Designing a minibinder against a putative glutathione transferase

The target is a putative glutathione transferase from Pentapetalae.

Target sequence: MKIFPPIVDALCSEGKEQEEAIVKARENLKYLQEELKGKKFFAGKQIGFADIALRWLAHHENVFEEEAASMKLIAEAEFPLLSQWQKTLSDAPIFKENWPPKDKLVTKFQAIHEHELVKKLKKGAPK

Starting binder sequence: SKYAEKKAKKALDEIEAMIYKKADKFEGKDFSYEDQKLQFILLNNTMESFLDWLMTAKNDPDATEEFLESLEKEMEKNFEEFKKQ

The two are predicted to dock like this:
């Protein structure tokens, strides 16, 4: 399952390339949602390492949506199980108390996005 | 370069695979609150390193290999420390 690559591609691109990356990311998120069928957490009845490994989808994803234009990547109507999992993790005391500050993440993602676009302009210079 | 971009794409796949491989090793194990907190902190630190890699080292194939080796070693050490608890 390849969740990171298309989301990184979307962060590092714009326009049609970004739209195509978002479409691929959503296709992969459908498989991830199927893993939650009949489960409260990816690890089963309790928070396990898989949930902690994927926790960025419950916090950093909001920052991604701000960078990836005006569309919601994990819309509740399309991803009801993932959306409920996001809410459950967000309310868990350990995550609630220890999430990275959102404004710091916004700044970092914006810097990465702009840095990657500048690189593409330099590489795409006429030759 | 095209080589650096190809290496970076492969590295993303390897990073995600390392994380899921670690998840399999923890499968079926109960996590105490302290275990959850430890893993949450360690993976947030890993995310910070990953973002720094995206910003600085992604287009340097040698730096990308060093990052992957460091990450794999860190993940293995993390699991070994968990087993000792």

All structures and binding outcomes here are computed predictions, and none comes from an experiment.

Can I order D13E+E16D without worrying about losing binding? No, binding is predicted to drop. In the binder's first helix, D13 forms a salt bridge with target K2, while E16 hydrogen-bonds to the backbone of target I3 and F4. The mutant cannot be placed reliably. Both substitutions preserve charge, so side-chain reach may matter here. The starting design remains the current lead.

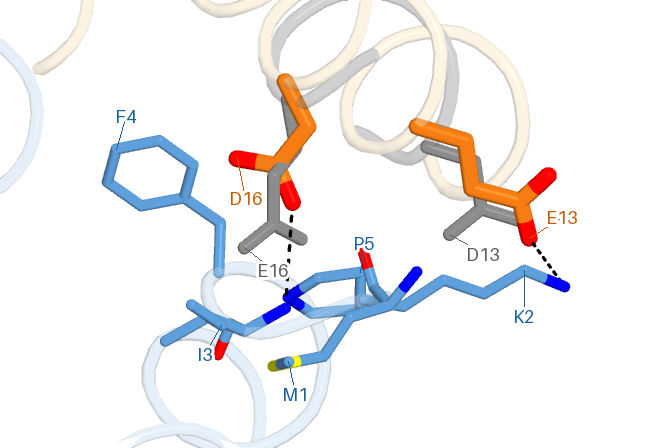
D13E and E16D near target K2, I3 and F4, with old side chains gray, new ones orange and target residues blue. Dashes in these pictures mark polar contacts in a single prediction; the discussion ignores those that don't recur across predictions.

Does E16W+A23V weaken or strengthen binding? It weakens predicted binding, and no dependable arrangement emerges. Tryptophan lacks the carboxylate that binder E16 offers the target backbone. Farther along that helix, valine adds bulk where A23 fits against target F49 and A50. Either change could be responsible.

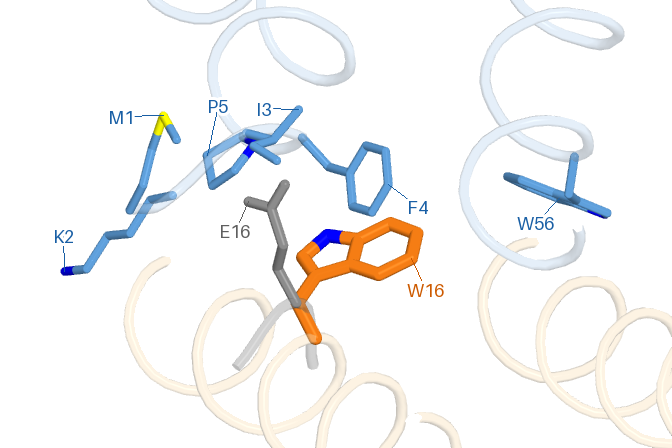
E16W beside target K2, I3, F4 and W56.

True or false: L43E+D52H makes a weaker binder. True, according to the prediction. In the binder's second helix, L43 rests against target F49, I52 and A53, and D52 pairs with target K108. The mutant's placement is uncertain, but putting a charge into a greasy patch and removing a salt bridge could both be costly.

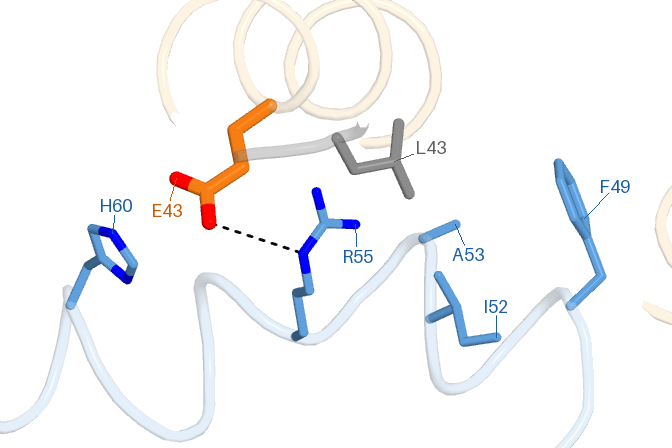
L43E among target F49, I52 and A53.

Would E16F+F31H make the binder better? Probably not; it looks worse, with no trustworthy bound structure. Phenylalanine cannot reproduce the side-chain hydrogen bonds of binder E16. Histidine is also smaller and more polar than binder loop residue F31, which covers target G48, F49 and I52, so it may suit that surface less well.

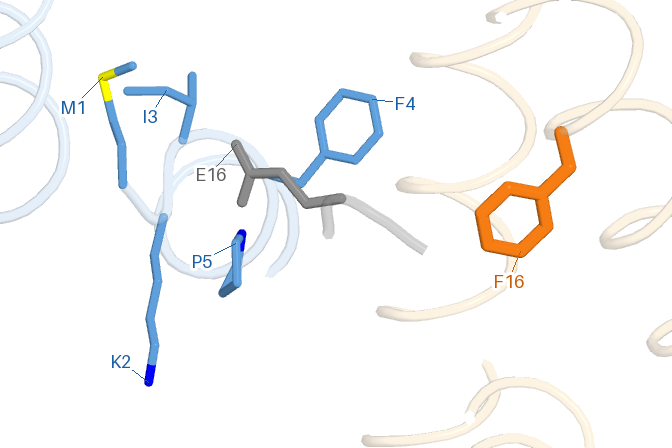
E16F, overlaid on the earlier design's pose, near target K2, I3 and F4.

Does the A23Y+L43A mutant lose affinity? Yes, a loss is predicted, and its contacts are unresolved. Binder A23 and L43 both meet target F49 in the current lead. Tyrosine may crowd that patch from the first helix, while alanine may leave a gap from the second.

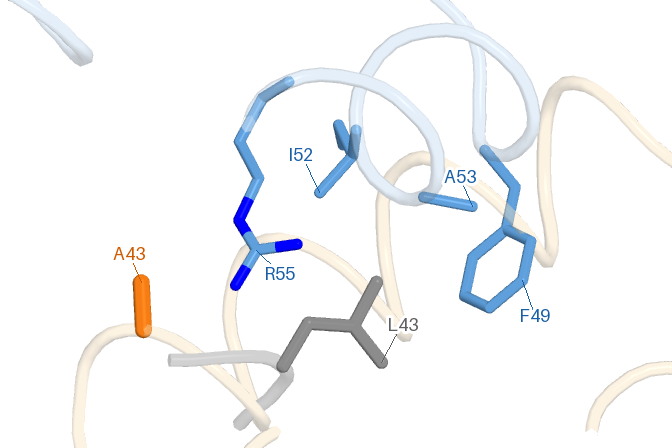
L43A, overlaid on the earlier design's pose, near target F49, I52 and A53.

Can I order Q39L+F50L+K84N without risking binding? Yes, binding is expected to improve. In the binder's second helix, Q39 touches target F49, and leucine reaches target I52 as well, plausibly a better match for this nonpolar patch. Binder L50 gives up the contact F50 has with target V8, and position 84 in the third helix makes no lasting contact either way. Target F4 gains binder M47 but loses I15 and I19. No substitution can be credited alone, and all three carry forward as the current lead.

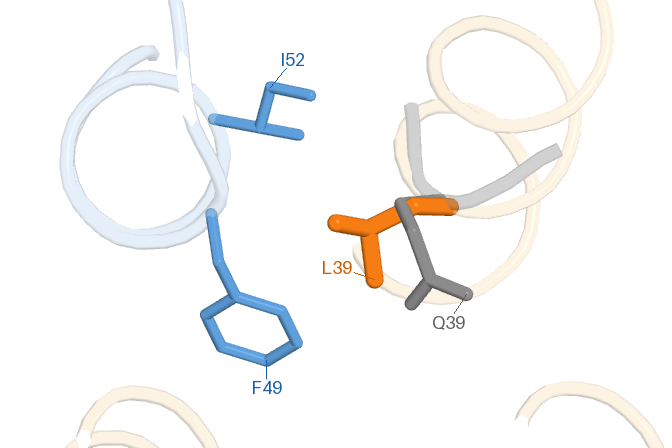
Q39L beside target F49 and I52.

Does L12W+K22R+Q36M weaken or strengthen binding? It weakens it in the model. In the binder's first helix, position 12 trades target P5 for F4, and position 22 lets go of target F49. In the second, M36 adds target I47 to I52 and I94. Binder E16 loses its hydrogen bond to target F4, perhaps because the bulky tryptophan intrudes nearby.

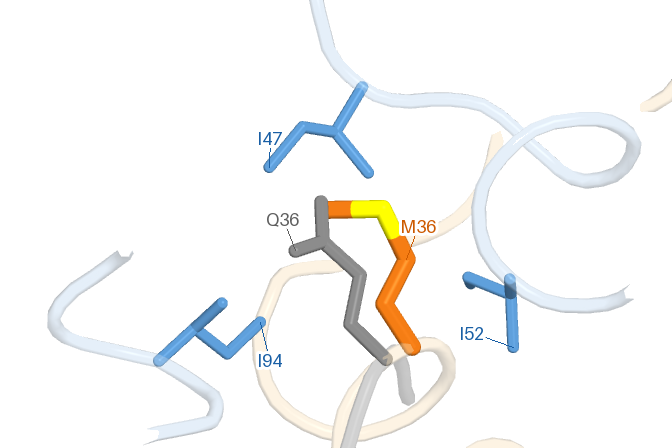
Q36M among target I47, I52 and I94.

True or false: Y20F+D30E makes a weaker binder. False, it is predicted to bind more strongly. Binder position 20, in the first helix, touches target L54 with or without its hydroxyl, and loop position 30 holds no steady contact in either form. Binder L50 now reaches target F4. A less polar ring may suit this surface, though the contacts explain little. This mutant becomes the current lead.

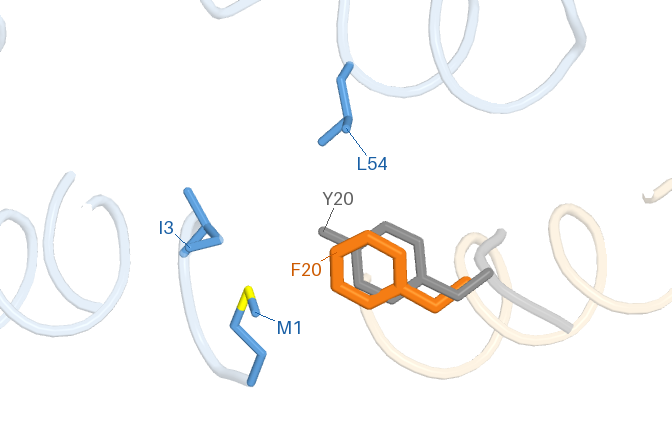
Y20F near target M1, I3 and L54.

Would L50Y+T64S make the binder better? Probably, yes, and the predicted gain is large. Binder L50 leans on target F4, whereas Y50 only grazes target V8, and loop position 64 stays unengaged. The binder shifts, bringing its I19 and F20 onto target F4, while its F20, F26 and K37 leave target L54, F49 and I94, respectively. The gain may come from this reseating more than from any direct tyrosine contact. Both substitutions join the current lead.

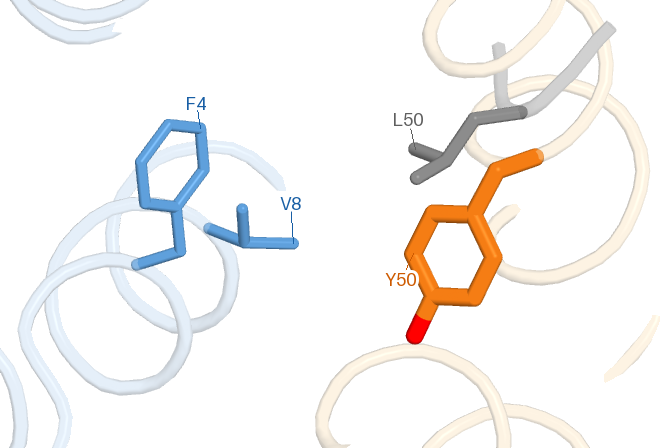
L50Y near target F4 and V8.

Does the D13E+D62E mutant lose affinity? Yes, predicted affinity falls sharply. Binder E13 keeps the salt bridge to target K2, and loop position 62 loses only a glancing touch with target K122. Elsewhere, binder Y33 loses its hydrogen bond to target N98, and binder L43 leaves target F49 as F26 returns to it. These modest changes do not readily explain so large a drop.

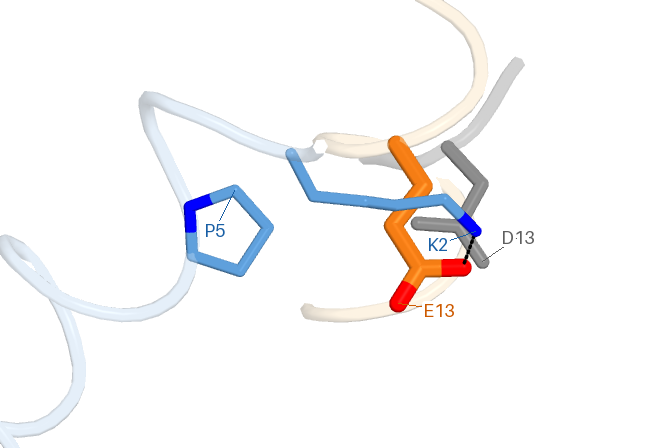
D13E beside target K2 and P5.

Can I order A23L+E48D without worrying about binding? No, a large loss is expected. In the binder's second helix, E48 bonds to both target H60 and K108, but the shorter aspartate keeps only the K108 salt bridge. Binder L23 retains target F49 and loses A50. The binder shifts, gaining contacts along its second helix while its L12 and I19 leave target V8 and F4, respectively. Added bulk, shorter reach or both may be to blame.

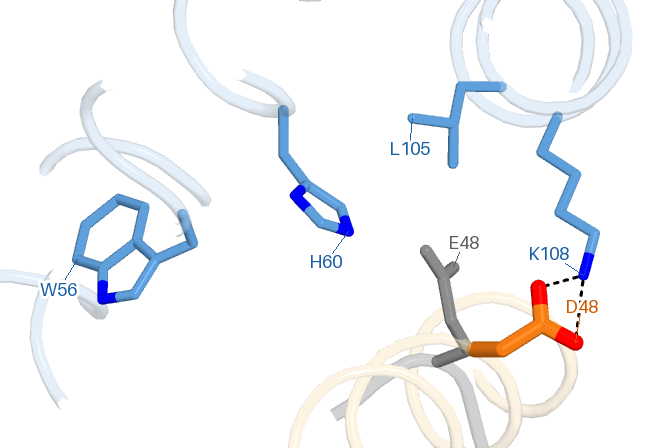
E48D near target W56, H60 and K108.

Does I19T+Q36R weaken or strengthen binding? It is predicted to weaken it. Binder T19 still meets target F4 and F49, and binder R36 keeps target I52 and I94 while adding a hydrogen bond to the I47 backbone. However, binder F31 loses target I52, and binder L43 loses target W56. The new bond may not repay looser packing and a polar threonine between aromatic rings.

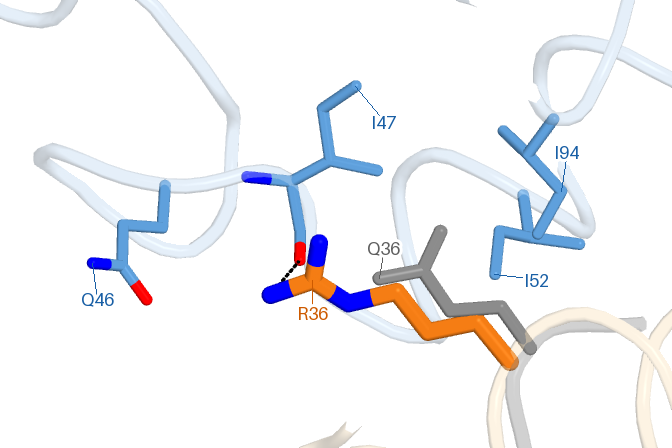
Q36R among target I47, I52 and I94.

True or false: Y33M+N44M makes a weaker binder. True, and far weaker by prediction, with no convincing docked position. In the binder's second helix, Y33 lies against target P93 and I94 and hydrogen-bonds to E97 and N98, while binder N44 hydrogen-bonds to target W56. Methionine is a poor substitute for either polar group, which may explain the loss.

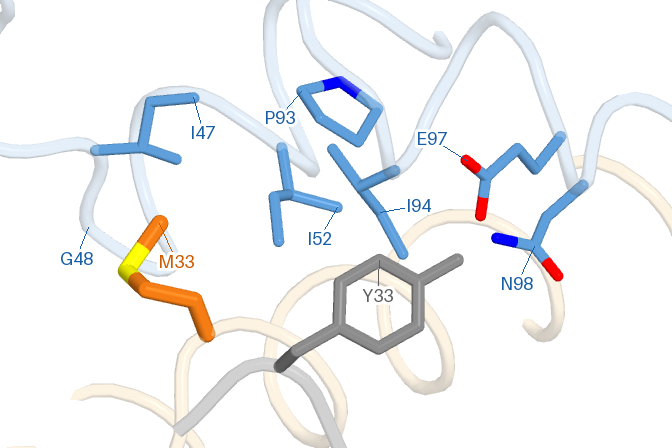
Y33M, overlaid on the earlier design's pose, near target P93, I94, E97 and N98.

Would Y33L+L39H+E48Q make the binder better? Probably not; it looks worse. Binder L33 keeps only target I94, forfeiting the tyrosine's hydrogen bonds. Binder H39 still touches target F49, and binder Q48 hydrogen-bonds to target H60 and K108 without the salt bridge. All three remain at the interface, but their chemistry seems less well matched.

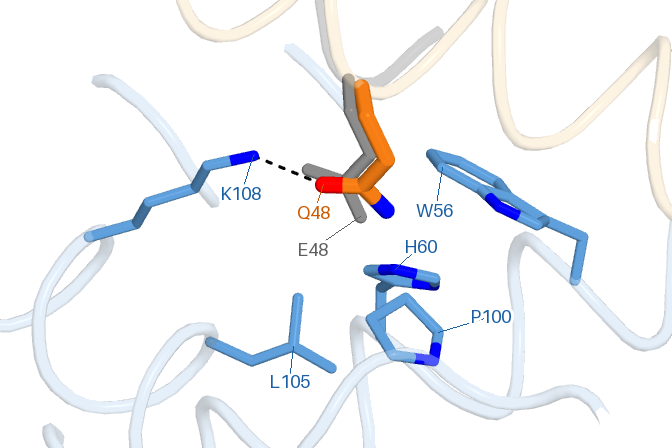
E48Q near target H60, P100 and K108.

Does the L12K+F20Q+E48Q mutant lose affinity? Yes, computed affinity falls. Binder K12 swaps nonpolar contact with target F4, P5 and V8 for a salt bridge to D9. Binder Q20 leaves target F4 to bond with the I3 backbone. Salt bridges from binder positions 13 and 48 to target K2 and K108 also disappear. The new polar contacts apparently fail to compensate.

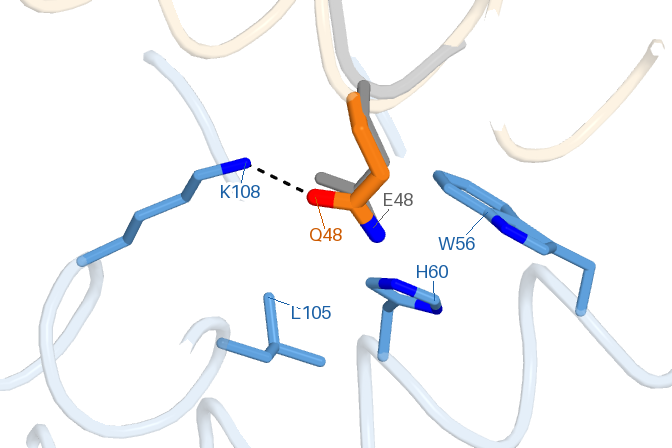
E48Q beside target W56, H60 and K108.

Can I order N59H+F82Q without risking binding? No, predicted binding drops steeply, and the mutant's position is unclear. Binder N59, late in the second helix, hydrogen-bonds to the backbone of target C12, and binder F82 reaches target F49 from the third helix. Histidine may not fit that bond's geometry, and glutamine removes an aromatic partner for F49.

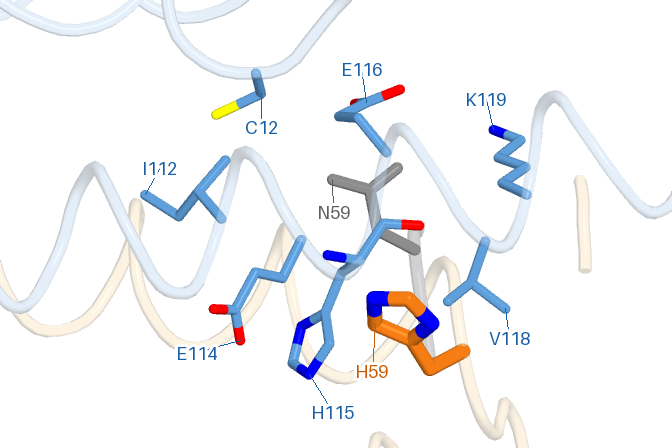
N59H, overlaid on the earlier design's pose, near target C12, I112 and H115.

Does Q36M+E48L weaken or strengthen binding? It greatly weakens modelled binding, leaving no reliable complex to inspect. Binder Q36 normally sits against target I52 and I94, which methionine also reaches in an earlier mutant. Leucine cannot make the polar bonds of binder E48 to target H60 and K108, so it is the likelier culprit, though neither change is tested alone.

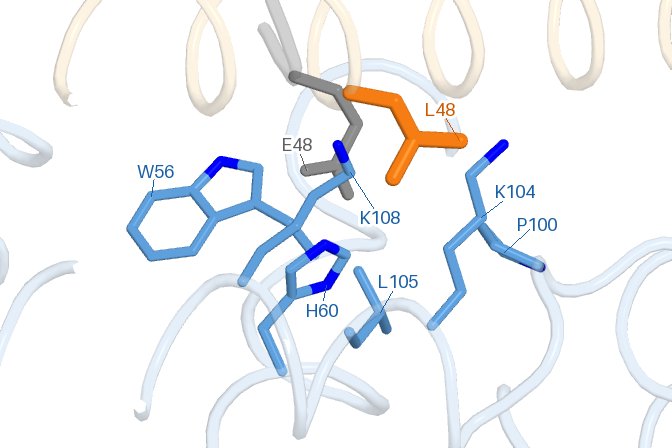
E48L near target H60, L105 and K108.

True or false: F31L+Q36L makes a weaker binder. True, weaker binding is expected. Where binder F31 spans target G48, F49 and I52, leucine merely brushes F49. Binder L36 picks up target G48, but binder A23 loses target F49 and A50, and binder F20 moves from target F4 to I3. Leucine may be too small to replace the loop's ring.

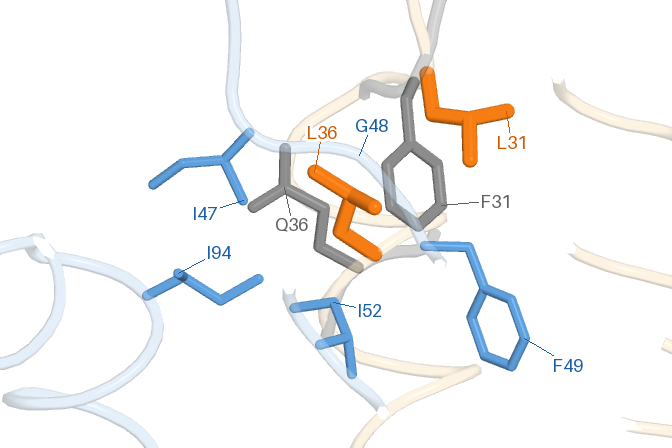
F31L and Q36L around target G48, F49, I52 and I94.

The best design overall carries Y20F+D30E+Q39L+F50Y+T64S+K84N, with position 50 reaching tyrosine by way of leucine. It is predicted to bind far better than the start, and its interface is modelled with confidence.

Final binder sequence: SKYAEKKAKKALDEIEAMIFKKADKFEGKEFSYEDQKLLFILLNNTMESYLDWLMTAKNDPDASEEFLESLEKEMEKNFEEFKNQ

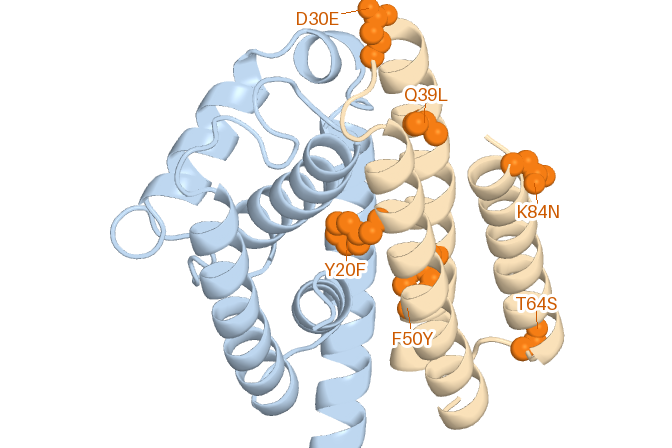
The final complex, with the target pale blue, the binder pale orange and side chains that differ from the start as orange spheres.

The predictions favor a binder that covers the target's aromatic residues with nonpolar side chains. Binder L12, I19, F20 and M47 surround target F4, binder F31, L39, L43 and F82 gather on target F49, and binder F40 spans target I52, W56, F95 and W99. A small alanine appears to suit binder position 23. Binder Y50 with S64 is strongly favored, possibly through how the whole binder sits.

Around this core, the predictions favor polar groups with suitable reach: binder E16 for the backbone of target I3 and F4, binder Y33 for target E97 and N98, and binder E48 for target H60 and K108. They also favor keeping binder D13, Q36, N44 and N59. They discourage shortening or neutralizing those glutamates, enlarging position 23 and trading nonpolar coverage for new polar bonds. Because every mutant combines substitutions, each preference at a single position remains an inference.